Mutating a minibinder against a DUF1292 domain-containing protein

A phenylalanine lends its aromatic ring to a mostly helical site where hydrophobic side chains lie among acidic ones. The site belongs to our target, a DUF1292 domain-containing protein from Eubacteriales, and the binder has 76 residues. All structures and binding outcomes here come from computation, not measurement.

Target sequence: MLEIKTSSGFEIEINEQVLDNMELIDALSELEDNEFAISKVTLLVLGKEGKKRLYDHLRREDGTVPVQKVADEIGEIFTSQTGEAGKN

Starting binder: NEAAAEAASNTLAGRALHIAAMGLFQIAIELKSISFTKKVIKMGERYIKEGKLSKKQRKQFKKGVKELKKLLKELQ

Folding the sequences together gives this model.
């Protein structure tokens, strides 16, 4: 399990097995020329419940979820794991 | 130009590029595949050279590439 805490205070545990997923590789490759694929990446990494928790964490008082803040959190999730390479 | 790189990095497209690269770095570390790791290193080096990264992002990409080169040595 990968334990993640972003700078906004969002916390989640991610099973490393989600990383060994061709659909995630496909979605990440799509992101290079289609930024709307971030929705697919979010679902594939966090799962249905994790995605809901992230959106609720970022949700404004008016009920909307800021697109760029979701992107920033996903970026932090992957960046925090890069620093763990020395643990292997 | 640092100001232009910062502005580009703040767009959704810039964030998507950053996410794609960071995600692929993380996958390479987990899979420990020589072929995949080589491809991700090449991708990371290209993005660093092209200069669309913010200063913070460039540092993260360089760190990721360095870690993958270390992994590649261990696998070979």

That phenylalanine is the target's F78, and the binder meets the site mainly through its second helix. Each step mutates the parent sequence, meaning the best design so far, and is judged against it. Mutated positions are always the binder's.

Step 1 changes L to F at position 12, in the second helix, and F to V at position 36, in the third. The leucine rests on the target's E35 and V67, the phenylalanine on its I25. If both mutations are applied, predicted binding goes down. No reliable complex emerges. Crowding at 12 or lost hydrophobic cover at 36 could be responsible.

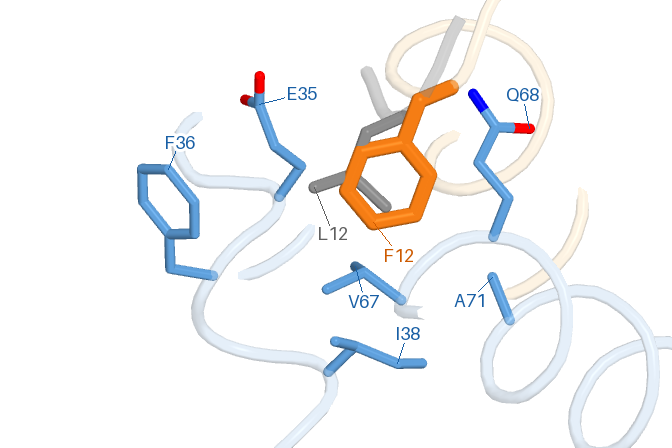
L to F at position 12 near the target's E35 and V67, with the old side chain gray, the new one orange and target residues blue. The close-ups each come from a single predicted structure, whose polar contacts are dashed; some don't hold up in repeat predictions, and the text doesn't count them.

Step 2 changes A to W at position 20 and F to W at position 25, both in the second helix. The alanine touches the target's L31, while the phenylalanine has no consistent partner. When introduced, the pair severely impairs modelled binding. The binder's placement becomes uncertain, perhaps because an indole cannot fit where a methyl group sat.

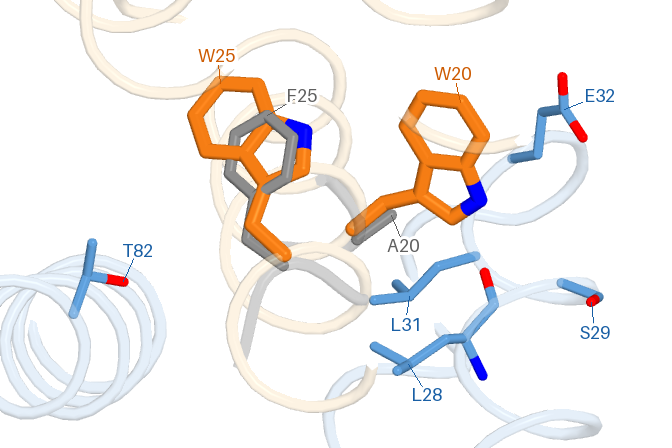
Tryptophans at positions 20 and 25, with the target's L28, L31 and E32.

Step 3 changes A to I at position 16, I to T at 27 and, in the fourth helix, K to I at 63 and E to S at 67. A16 meets the target's L31 and E35, and I27 its L19, L24 and I25. K63 has no regular partner, and E67 grazes the target's T82 and G83. The variant is a large predicted regression, with no dependable contacts. Polar threonine may suit a hydrophobic patch poorly, but it is not tested alone.

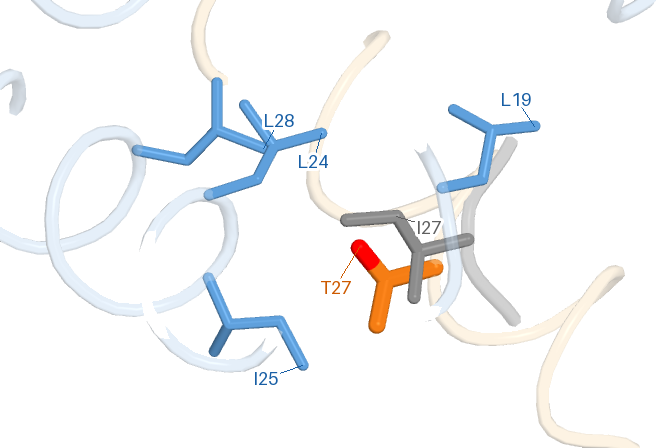
I to T at position 27, overlaid on the parent's pose beside the target's L19, L24 and I25.

Step 4 changes only L to V at position 12, the residue against the target's E35 and V67. According to the prediction, this makes the binder far worse at holding the target, and no convincing arrangement remains. Valine is shorter and branches next to the backbone, so leucine's particular reach and shape probably matter.

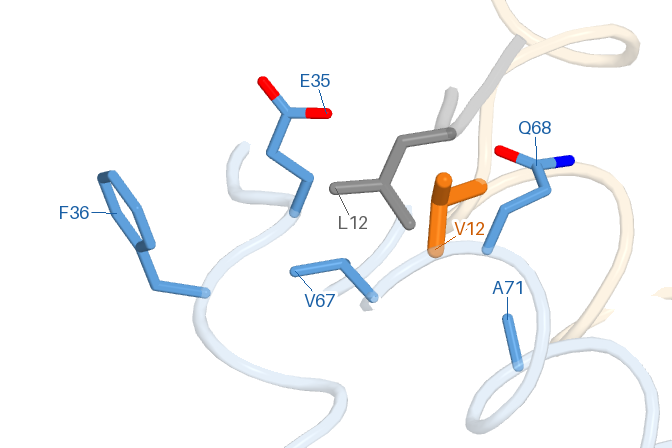
L to V at position 12, with the target's E35, F36 and V67.

Step 5 changes T to H at loop position 11, A to H at 13, Q to H at 26 and Q to N at 60. Q26 lies against the target's L19 and Q81, while T11, A13 and Q60 only brush its Q68, E35 and T79, respectively. With these applied, computed binding falls sharply and the docking is unresolved. Position 26 has the most contact to lose, making it a plausible suspect.

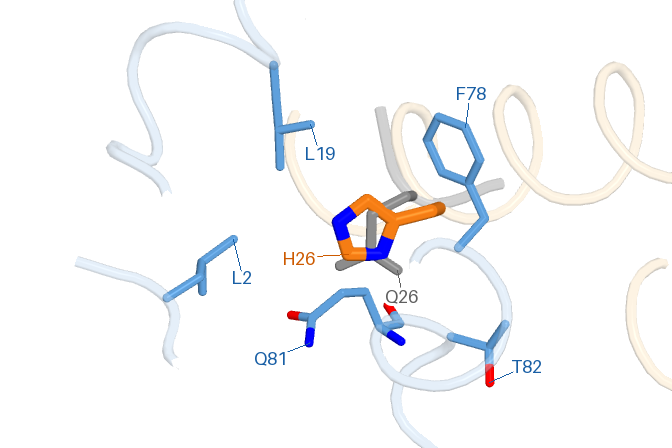
Q to H at position 26, near the target's L19, F78 and Q81.

Step 6 changes A to T at position 16, I to L at 19, A to I at 20 and Y to H at 47. Both alanines touch the target's L31, and A16 also its E35. I19 nestles among the target's L31, I38, A71, I74 and F78, and Y47, in the third helix, hydrogen bonds to its E32. Together the mutations impair predicted binding, leaving no trustworthy complex. Reshaping several neighbours at once may spoil the central fit.

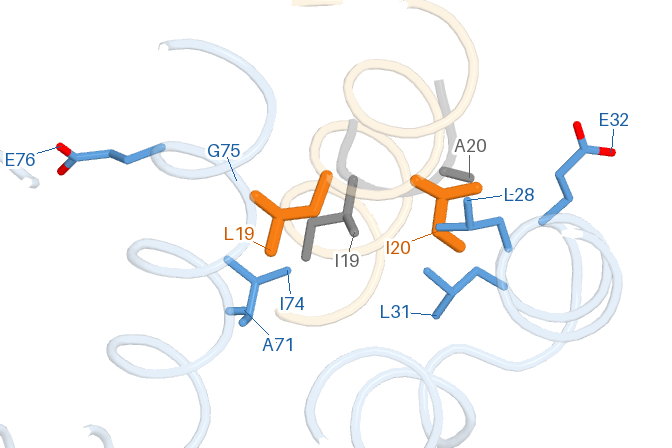
I to L at position 19 and A to I at 20, overlaid on the parent's pose near the target's L31, A71 and I74.

Step 7 changes L to I at position 12, A to R at 13, A to L at 16 and E to Y at 67. L12 and A16 flank the target's E35, while A13 and E67 make only glancing contact. The result is a predicted regression without a well-defined interface. Altered branching at 12 or extra bulk at 16 could explain it.

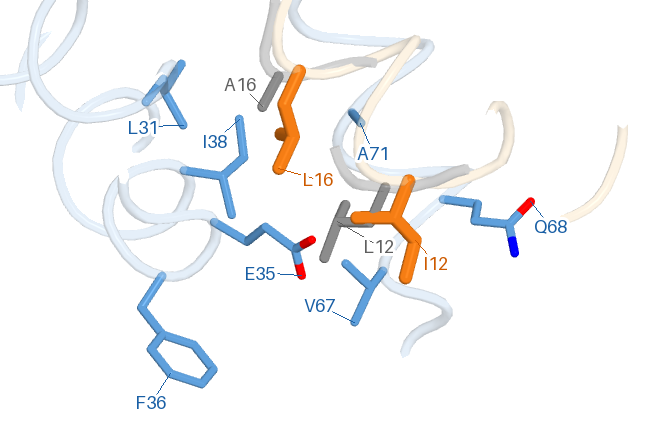
A to L at position 16 and L to I at 12, with the target's L31, E35 and V67.

Step 8 changes L to R at position 24, where the second helix leans on the target's L28. The prediction makes this binder better at holding the target. The arginine hydrogen bonds to the target's S29 and forms a salt bridge with its E32. The binder's L17 now meets that E32 too, and its Q26 reaches the target's F78. A long, positive side chain apparently exploits polar partners that leucine cannot. This variant becomes the parent sequence.

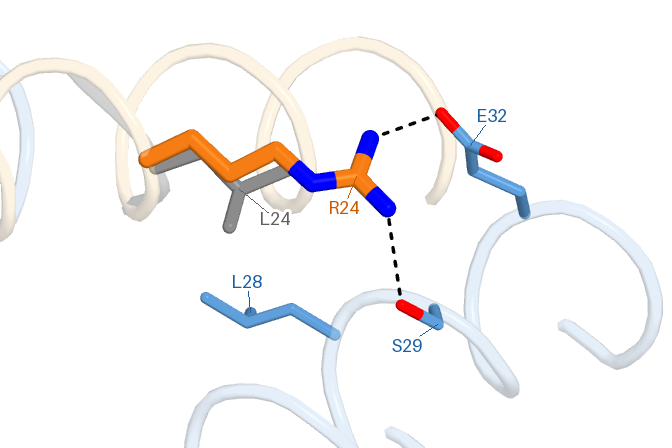
L to R at position 24, with the target's L28, S29 and E32.

Step 9 changes L to K at position 17, I to W at 19, E to K at 30 and E to Y at 67. L17 touches the target's E32, I19 sits in its hydrophobic patch, E30 meets its E16 and L19, and E67 has no stable partner. If all are applied, expected binding drops steeply. No credible complex forms, and an oversized ring at 19 is one possible cause.

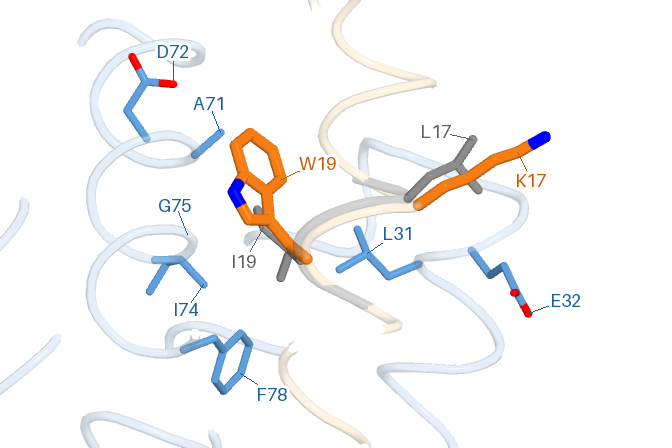
I to W at position 19 and L to K at 17, with the target's L31, E32, I74 and F78.

Step 10 changes A to L at position 16, beside the target's L31 and E35, and L to M at 17, beside its E32. Introducing them greatly impairs modelled binding, and the binder finds no definite seat. Every variant that enlarges A16 has fared worse, which suggests little room there, although other mutations always accompany it.

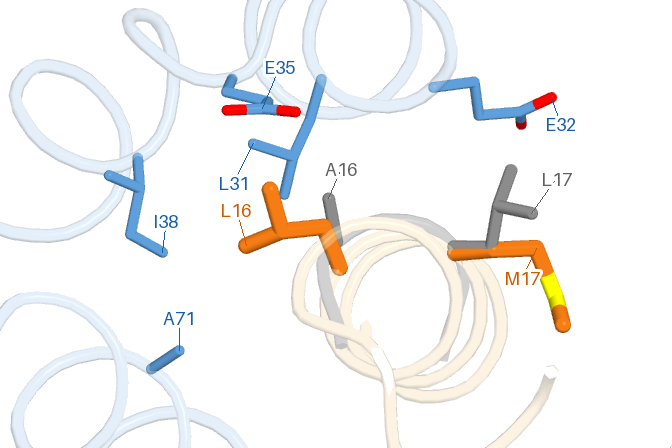
A to L at position 16 and L to M at 17, near the target's L31, E32 and E35.

Step 11 changes T to L at position 11, which skims the target's Q68, and I to L at 27, which rests on its L19, L24 and I25. This is a large predicted regression, with the interface left uncertain. Leucine keeps the hydrophobicity at 27, so shape may be at issue, though this pair cannot settle it.

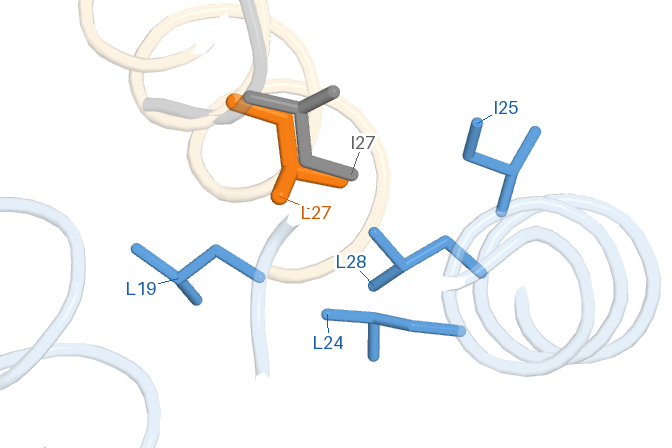
I to L at position 27, with the target's L19, L24 and I25.

Step 12 changes M to E at position 22, against the target's F78, and L to M at 31, against its D20. The binder is computed to be worse at holding the target. E22 only grazes the target's F78 and T79, and M31 scarcely reaches its D20. The binder's R24 gains contact with the target's L28, but its E30 sits close to the target's like-charged E16. Looser packing and repulsion probably both contribute.

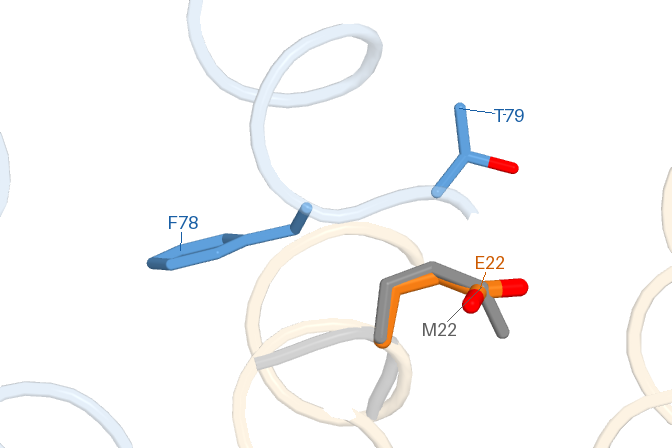
M to E at position 22, with the target's F78 and T79.

Step 13 changes A to I at position 13, lightly touching the target's E35, and L to G at 17, lying on its E32. With both applied, predicted binding goes down a long way, and no placement is reliable. Glycine removes a side chain and tends to destabilize helices, which may account for the loss.

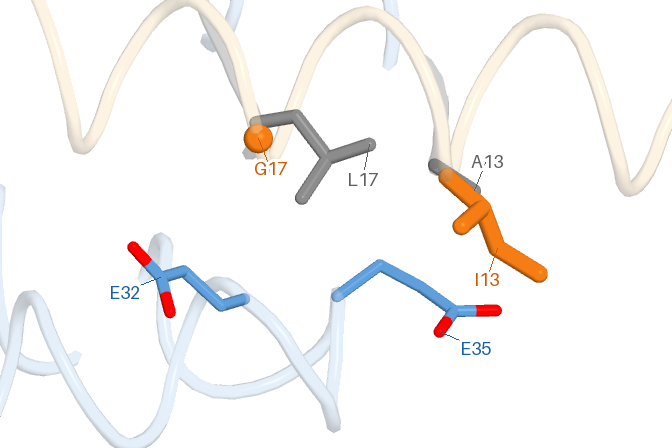
A to I at position 13 and L to G at 17, with the target's E32 and E35.

Step 14 changes I to L at position 27 alone, on the patch formed by the target's L19, L24 and I25. The mutation severely impairs modelled binding, leaving the docking undetermined. It is therefore enough to explain step 11. Since the two residues are isomers, the patch seems to select for isoleucine's shape.

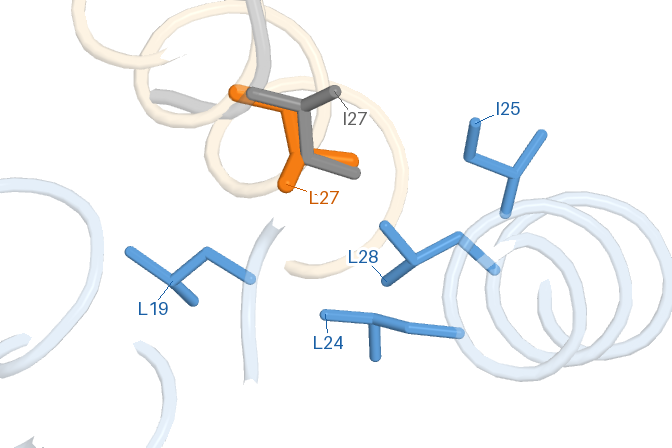
I to L at position 27, among the target's L19, L24, I25 and L28.

Step 15 changes I to Y at position 29, E to K at 30, G to A at 44 and Q to L at 60. E30 meets the target's E16 and L19, Q60 brushes its T79, and the others have no lasting partner. The variant is a predicted improvement and becomes the parent sequence. K30 lies on the target's L19 and D20, and L60 on its T79, while Y29 and A44 make no regular contact. The binder's Q26 gains a hydrogen bond to the backbone of the target's Q81, and its A20 leaves the target's L31. Lysine may suit the acidic surroundings and alanine may steady the third helix, but neither is isolated, and K30 was also present in the unsuccessful step 9.

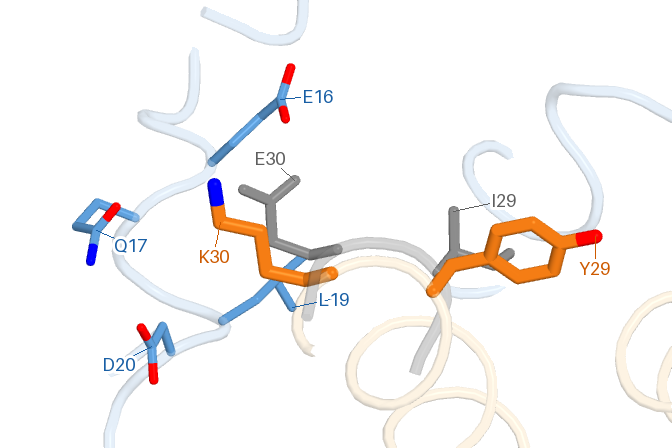
E to K at position 30 and I to Y at 29, with the target's E16, L19 and D20.

Step 16 changes I to W at position 27, now on the target's L24 and I25, and K to S at 30, on its L19 and D20. The prediction makes the binder far worse at holding the target, with no settled interface. Tryptophan probably misfits the patch, and serine gives up lysine's reach and charge.

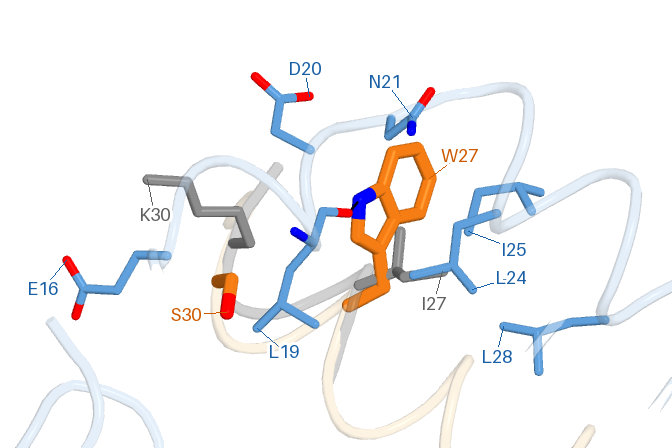
I to W at position 27 and K to S at 30, with the target's L19, D20, L24 and I25.

Step 17 changes only I to W at position 19, amid the target's L31, I38, A71, I74 and F78. If it is applied, computed binding falls sharply. No believable complex remains, suggesting a pocket too tight for an indole. This mutation could by itself account for step 9.

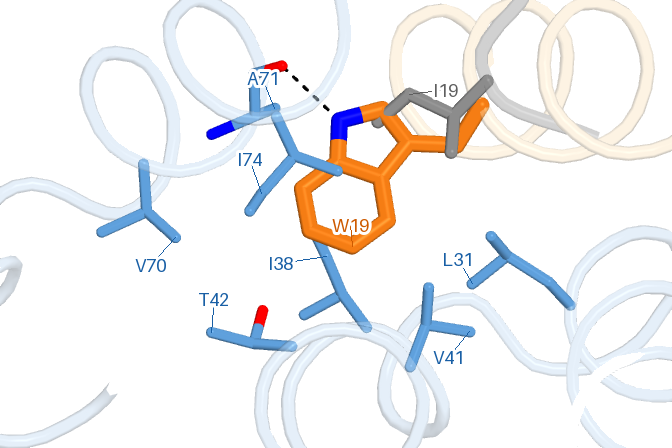
I to W at position 19, with the target's L31, I38, A71 and I74.

Step 18 changes H to R at position 18, which skims the target's T79, and Y to K at 47, which hydrogen bonds to its E32. Introducing the pair improves predicted binding, and both are kept. R18 has no consistent partner and K47 only grazes the target's E32, so the contacts do not explain the gain. Added positive charge facing an acidic target is one possibility.

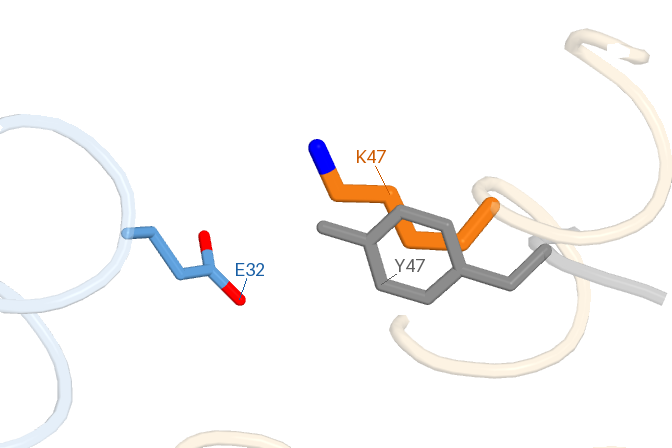
Y to K at position 47, with the target's E32.

This variant, combining steps 8, 15 and 18, is the best overall. It is predicted to bind far better than the start, through a confidently modelled interface.

Final binder: NEAAAEAASNTLAGRALRIAAMGRFQIAYKLKSISFTKKVIKMAERKIKEGKLSKKQRKLFKKGVKELKKLLKELQ

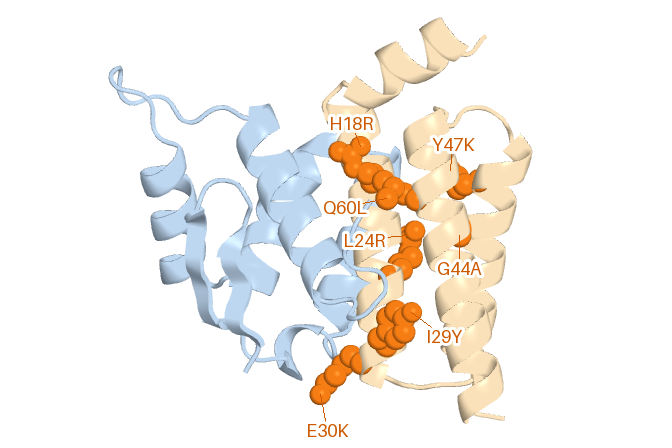
The final complex, with the target pale blue, the binder pale orange and the side chains that differ from the start as orange spheres.

The predictions favor a second helix with closely fitted hydrophobic residues: leucine at 12 against the target's E35, F36 and V67, isoleucine at 19 in the pocket by its F78, and isoleucine at 27 on its L19, L24 and I25. Less directly, they favor a small residue at 16. Around this core, the binder retains R15, which pairs with the target's Q68 and D72, and Q26, which hydrogen bonds to the backbone of its F78 and Q81.

The clearest predicted gain comes from arginine at 24, reaching the target's S29 and E32. Positive residues at 18, 30 and 47 also accompany gains, though only in combination. The predictions argue against valine at 12, tryptophan at 19 and even leucine at 27 and, more tentatively, against glycine at 17 or an acid at 22.